Q: The target is the phage gp6-like head-tail connector protein: MVVTLKEAKQYLRVDSSDEDESIVQFMCTAECLILDVSRRSAEELEAYEDIVRTAELYAIAYLYEHREEANHRAMTETLKYLLFSVRKEAF

The starting binder is this nanobody: ELQLVESGGGLVQAGGSLTVSCAASGRTFGIFSLAWSRQAPGKERELVAGINSRGKTYYADTVKGRFTISRDNAKNTLYLQMNSLKPEDTAMYYCAAGVSLFPFREELYDYWGQGTQVTVSG

A model of the two together, with the target as the first chain:
């Protein structure tokens, strides 16, 4: 994770701490998805910080706005495209 | 809003042991990753141990085998058990909280305590 809670809240335009637990959970979900989609360790992703930051903020904002939906397929497909150049191929 | 207060520092002889604690206030303690960082005089601050919200632990090579990090979410408390202490372990010890999975990037921790001094003589 290259985005802090303070950065995420600034991006979401949230001023209070009332939603901190939910936002932290969205941040954790976003990182898990990015690790899964990229097939890279968190350490390997340090070389791709700008792309990872973009993907992380996108996923956090998506989850924040769509938290009541049962399925986030659109988000997952977008993450695949954002992380295409980063993804580690496996046979 | 999370507030962190360290305690338990003091003077200890080389080879001795000490436990420092970090008391947290706020309802969100259990969801954060937590860490201990230290700063020796004239040196940059360094993360020495971390523990995530599910209990997985991480250590810097300089303290592996000697330090043990643990958390008690019921008491909102983070601990660092320090054994086989050396003079180079002398530092101000800080607890930190954040969402980071990069255990040794201090800029990714949102909340910091004010520190407790550990001094190792001999």
């Amino acid at each position: 994770m290259v985005v802090t809670l303070k950065e995420a809240k600034q991006y979401l335009r949230v001023d209070s701490s009332d939603e901190d637990e939910s936002i932290v959970q969205f941040m954790c979900t976003a990182e898990c998805l990015i690790l899964d989609v990229s097939r890279r360790s968190a350490e390997e992703l340090e070389a791709y910080e700008d792309i990872v930051r973009t993907a992380e903020l996108y996923a956090i904002a998506y989850l924040y706005e769509h938290r009541e939906e049962a399925n986030h397929r659109a988000m997952t497909e977008t993450l695949k495209y954002l992380l295409f150049s980063v993804r580690k191929e496996a046979f | 809003e999370l507030q962190l207060v360290e305690s338990g520092g003091g003077l200890v002889q080389a080879g001795g042991s000490l436990t420092v604690s970090c008391a947290a206030s706020g309802r969100t303690f259990g969801i954060f990753s937590l860490a201990w960082s230290r700063q020796a005089p004239g040196k940059e601050r360094e993360l020495v141990a971390g523990i995530n919200s599910r209990g997985k632990t991480y250590y810097a090579d300089t303290v592996k085998g000697r330090f043990t990090i643990s958390r008690d979410n019921a008491k909102n408390t983070l601990y660092l058990q320090m054994n086989s202490l050396k003079p180079e372990d002398t530092a101000m010890y800080y607890c930190a909280a954040g969402v980071s999975l990069f255990p040794f990037r201090e800029e990714l921790y949102d909340y910091w305590g004010q520190g407790t001094q550990v001094t190792v003589s001999g």

A: Every structure and effect here is computed rather than measured, with each outcome drawn from a comparison of predicted interfaces.

Q: Numbering each chain sequentially, what does R105T in the nanobody's CDR3 do?

A: It is predicted to weaken binding. Arg105 forms a salt bridge with the target's Glu49, which a short, neutral threonine cannot reproduce. That is a likely cause, though the variant cannot be placed reliably on the target, so its contacts are unknown. The starting design stays.

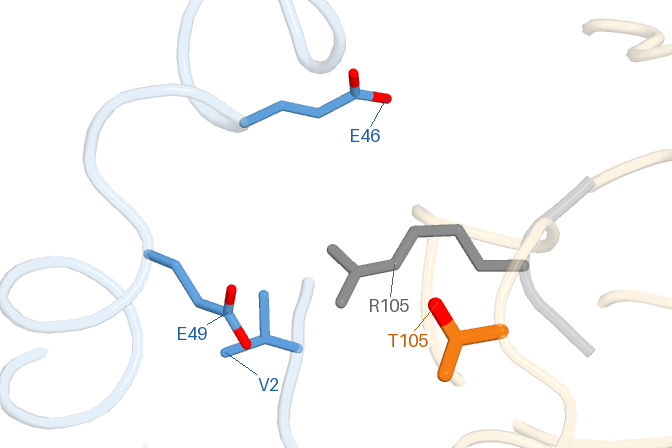
R105T is shown with the old side chain in gray, the new one in orange, and target residues Val2, Glu46 and Glu49 in blue. These views use one predicted model apiece and draw its polar contacts as dashes; only those that persist from model to model count as bonds in the text.

Q: What about D110A in the same loop?

A: Predicted affinity decreases, so Asp110 is kept. It lies against the target's Leu5 and hydrogen bonds to the backbone of Leu5 and Lys6. An alanine side chain cannot make those bonds, which may explain the loss, but this variant's binding position is also uncertain.

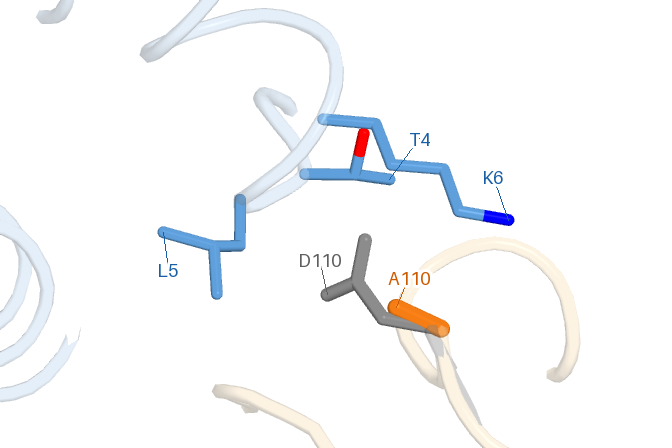
The D110A variant is laid onto the earlier design's pose beside target residues Thr4, Leu5 and Lys6.

Q: How does F102L, also in CDR3, fare?

A: This mutation is predicted to be advantageous and is carried forward. Phe102 contacts the target's Met1, Val2, Ala42 and Glu46. Leu102 gives up the first two and settles against the helical residues Ala42, Glu43 and Glu46. A smaller hydrophobic side chain may fit better against the alanine and the carbon stems of the glutamates.

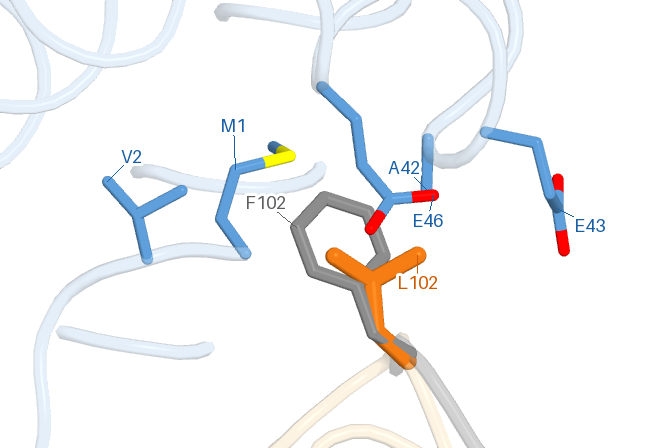
F102L appears with target residues Met1, Val2, Ala42, Glu43 and Glu46.

Q: And F32L in CDR1?

A: Predicted affinity increases, making this the best design so far. In the preceding design Phe32 rests on the target's Leu5, whereas Leu32 only grazes its Val24. The neighbours gain contacts, however: the binder's Arg27 makes a backbone hydrogen bond to target Glu21, while its Thr28 and Ile31 reach target Val24 and Gln25, respectively. Removing the ring perhaps lets CDR1 sit better along this helix.

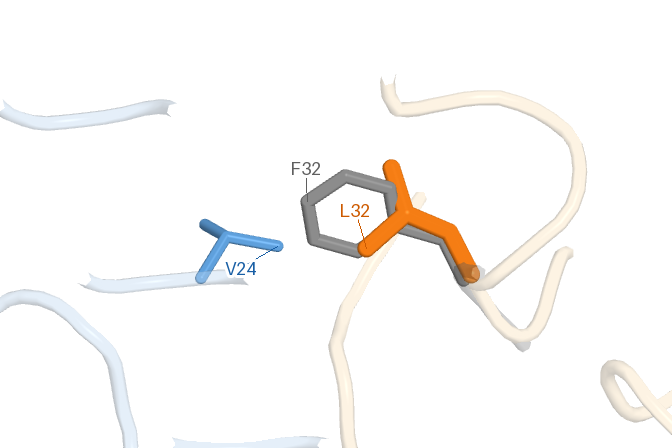
F32L is shown near target Val24, with the old binder laid onto the new pose.

Q: What happens with T28I+K56S, in CDR1 and CDR2?

A: The pair is predicted to be tolerated, with no clear gain, and is not adopted. Ile28 touches the target's Glu21 and Val24 as threonine does. Lys56 only brushes target Glu43, and Ser56 has no consistent partner. Hydrogen bonds from the binder's Arg27 backbone to target Glu21 and from its Tyr58 to target Glu43 disappear without an evident net cost.

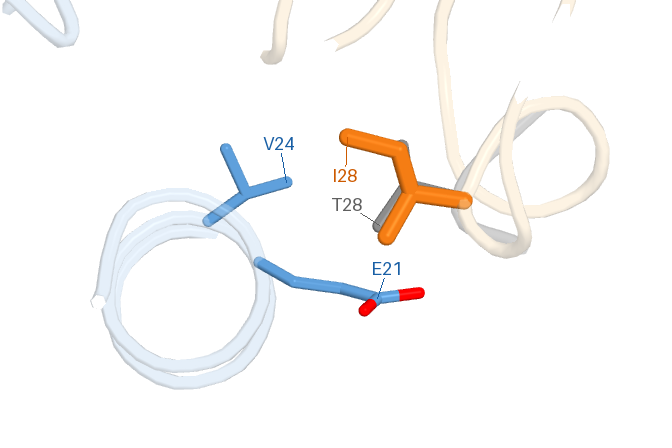
T28I is drawn beside target residues Glu21 and Val24.

Q: What does L102F+D110S do?

A: It is predicted to be highly damaging, and both mutations are dropped. Phe102 contacts the target's Val2 and Glu46 but lacks leucine's contacts with Ala42 and Glu43. Ser110 hardly reaches target Leu5, losing aspartate's backbone bonds and its contact with target Thr4. The binder's Val99 and Leu101 gain contact with target Met1, while its Ile31 and Val99 leave target Val24. Either mutation could contribute.

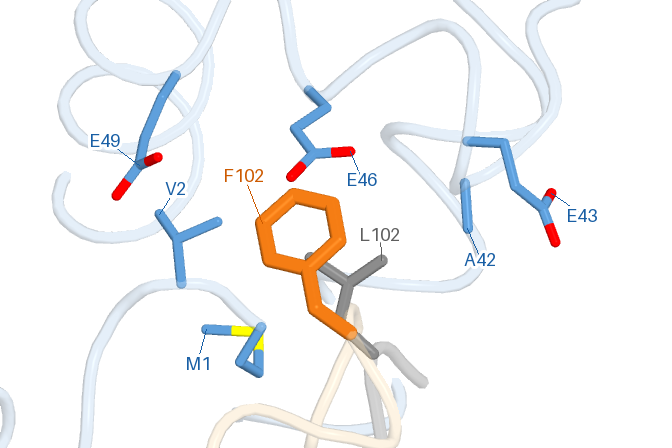
L102F is shown among target residues Met1, Val2, Ala42, Glu43, Glu46 and Glu49.

Q: How about I31L+F104H, in CDR1 and CDR3?

A: Together they are predicted to strengthen binding, and both join the best design so far. Leu31 keeps isoleucine's contacts with the target's Val24, Gln25 and Cys28. Phe104 has no stable partner, but the polar ring of His104 hydrogen bonds to target Glu46. The binder's Tyr111 also gains a bond to target Asp20, and its Lys56 settles against target Glu43 as its Tyr58 loses a bond there. The histidine bond is a plausible contributor, but neither mutation is assessed alone.

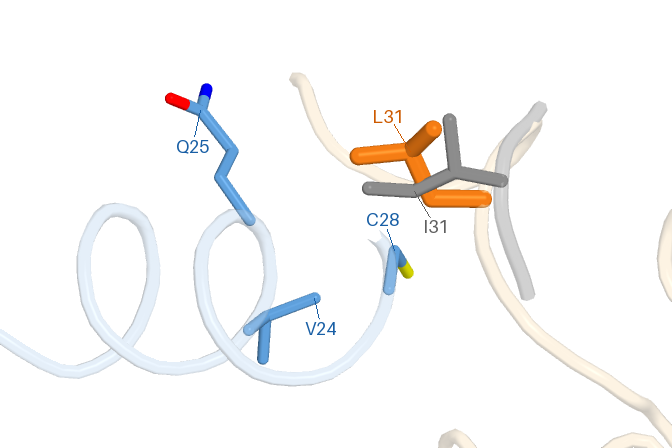
I31L appears beside target residues Val24, Gln25 and Cys28.

Q: What is the effect of L102K?

A: Predicted affinity decreases sharply, so leucine stays. Lys102 still touches the target's Ala42 and Glu46, but loses Glu43 and forms no salt bridge. The binder's Leu101 also loses its backbone hydrogen bond to target Glu31, although its Thr28 gains one to target Glu21. Despite the acidic surroundings, this spot seems better suited to nonpolar packing.

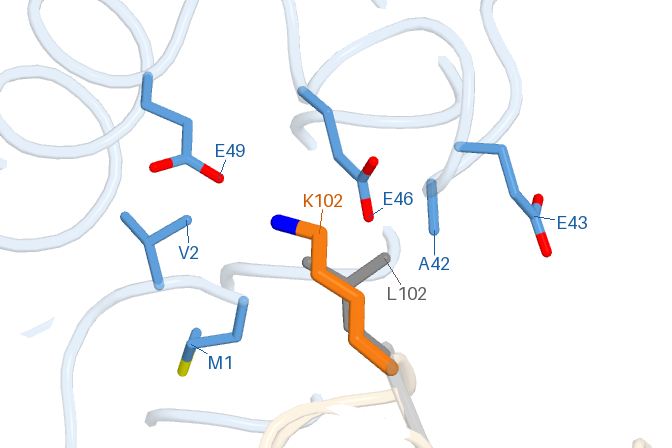
L102K is drawn with target residues Met1, Val2, Ala42, Glu43, Glu46 and Glu49.

Q: And T28N in CDR1?

A: The predicted effect is neutral, and Thr28 remains. Threonine lies against the target's Glu21 and Val24. Asparagine keeps the Val24 contact and hydrogen bonds to target Gln25 and the Glu21 backbone. Losses elsewhere may offset this, as the binder's Leu31 leaves target Val24 and its Tyr111 releases target Asp20.

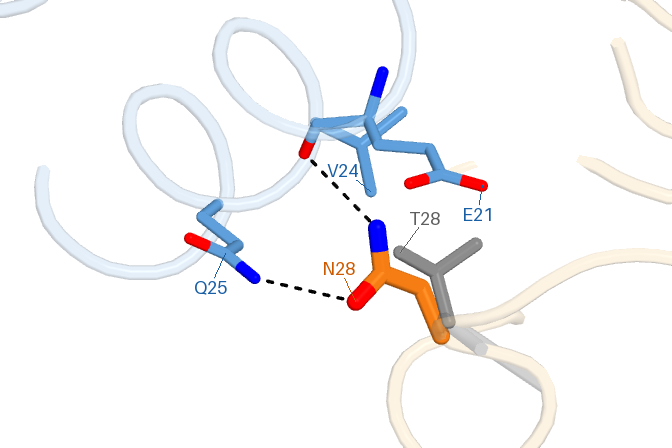
T28N is shown with target residues Glu21, Val24 and Gln25.

Q: How does T28S compare?

A: It is predicted to be tolerated, leaving the best design so far unchanged. Without threonine's methyl group, Ser28 only skims the target's Glu21 and Val24. The binder's Arg27 loses its packing against target Glu21, and its Tyr111 loses the bond to target Asp20. Close packing at position 28 appears dispensable.

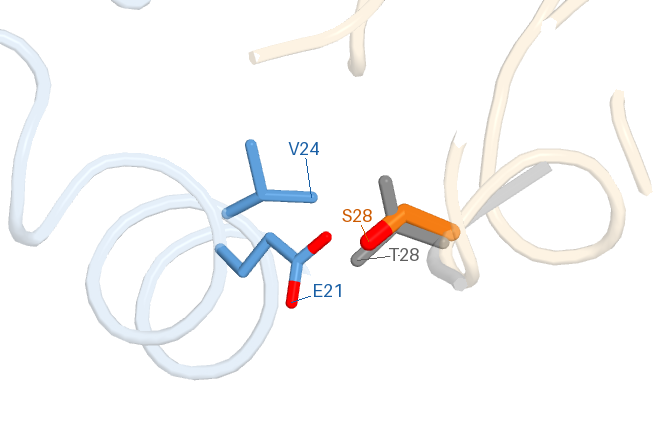
T28S appears next to target residues Glu21 and Val24.

Q: What does L102R do?

A: It is predicted to weaken binding greatly and is set aside. Arg102 keeps contact with the target's Glu46, hydrogen bonds to its Ala42 backbone and forms a salt bridge with its Glu49. However, leucine's packing against Ala42 and Glu43 is gone, and the binder's Arg105 loses a salt bridge to target Glu46. As with lysine, a long, charged side chain seems a poor substitute for leucine's compact fit.

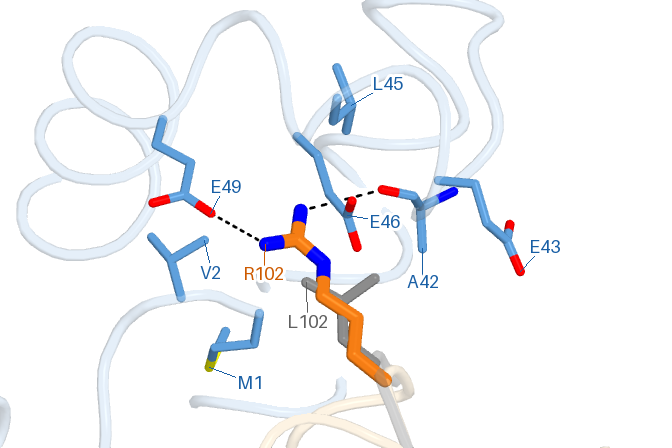
L102R is shown among target residues including Ala42, Glu43, Leu45, Glu46 and Glu49.

Q: What about L101K+D110Y, both in CDR3?

A: The predicted effect is strongly negative, so neither is kept. Leu101 rests against target Glu31 and bonds to it through the backbone, and Lys101 trades both contacts for a salt bridge. Tyr110 touches target Leu5 but loses Thr4 and the backbone bonds to Leu5 and Lys6. The binder's Ser100 also loses its bond to the target's Met1 backbone. D110A suggests that losing aspartate matters, but lysine's share cannot be separated.

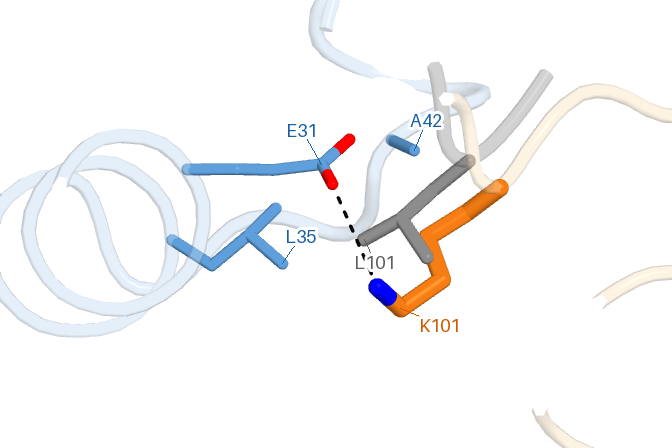
L101K is drawn beside target residues Glu31, Leu35 and Ala42.

Q: How does R105S fare?

A: This variant is predicted to be damaging, and arginine is retained. In the best design so far, Arg105 forms salt bridges with the target's Glu46 and Glu49. Ser105 scarcely reaches Glu46, and the binder's Lys56 loses its packing against target Glu43. Together with R105T, this suggests that the position needs reach and positive charge.

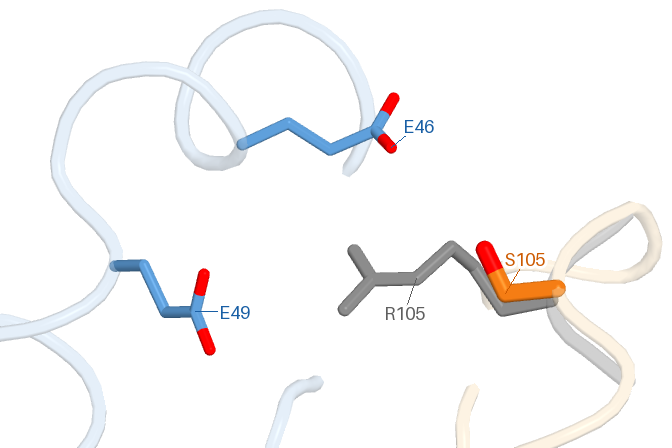
R105S appears with target residues Glu46 and Glu49.

Q: And R27S in CDR1?

A: Predicted affinity is essentially unchanged, so Arg27 stays. Arginine engages target Glu21 through packing, a salt bridge and a backbone hydrogen bond. Serine keeps the backbone bond and adds one from its hydroxyl, which may be enough to compensate.

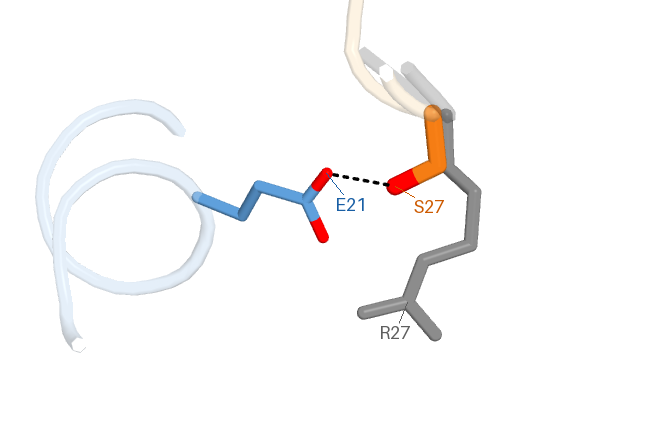
R27S is shown beside target Glu21.

Q: What happens with L108F+D110F in CDR3?

A: Predicted affinity decreases steeply, and the pair is discarded. Leu108 contacts the target's Val2 and Thr4, while Phe108 keeps only Val2. Phe110 lies against target Leu5 and Val24 but cannot make aspartate's hydrogen bonds. The binder's Thr28, Leu31 and Val99 all lose contact with target Val24, so the added bulk may displace them, though the two mutations cannot be judged separately.

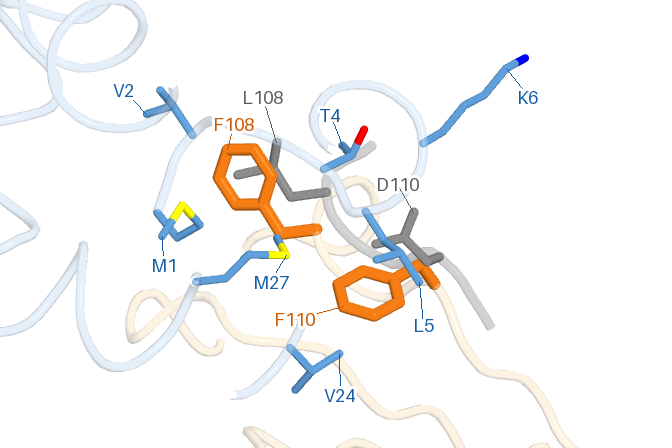
L108F+D110F is drawn with target residues including Val2, Thr4, Leu5, Lys6 and Val24.

Q: What is the effect of V99L in CDR3?

A: It is predicted to weaken binding substantially, so valine stays. Both side chains contact the target's Val24 and Met27, so the direct contacts do not explain the drop. The binder's Leu101 does lose its backbone hydrogen bond to target Glu31, hinting that the longer side chain shifts the loop.

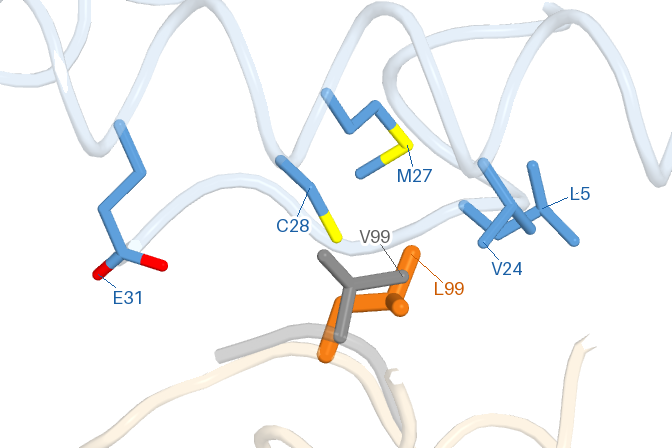
V99L appears among target residues Leu5, Val24, Met27, Cys28 and Glu31.

Q: Which design ranks best overall?

A: The one carrying I31L+F32L+F102L+F104H, which has a confidently modelled interface and is predicted to bind far more strongly than the starting design: ELQLVESGGGLVQAGGSLTVSCAASGRTFGLLSLAWSRQAPGKERELVAGINSRGKTYYADTVKGRFTISRDNAKNTLYLQMNSLKPEDTAMYYCAAGVSLLPHREELYDYWGQGTQVTVSG

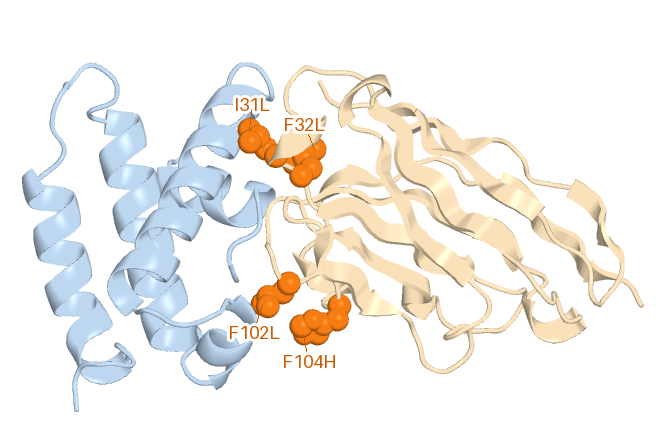
The whole final complex shows the target in pale blue, the binder in pale orange, and the side chains that differ from the start as orange spheres.

Q: What does this target want from a binder?

A: The predictions favor a CDR3 that combines closely fitting aliphatic side chains with specific polar anchors. That means Val99 against the target's Val24 and Met27, Leu102 against its Ala42, Glu43 and Glu46, Arg105 paired with its Glu46 and Glu49, and Asp110 bonded to its backbone at Leu5 and Lys6. They also favor leucine over phenylalanine at binder position 32, and Leu31 with His104 as a pair, while positions 27 and 28 tolerate small polar residues.

They disfavor shortening the binder's Arg105, replacing Asp110, enlarging Val99 to leucine, or placing phenylalanine or a positive charge at position 102. Even on this acidic surface, a new salt bridge need not improve predicted binding when it costs existing packing and hydrogen bonds.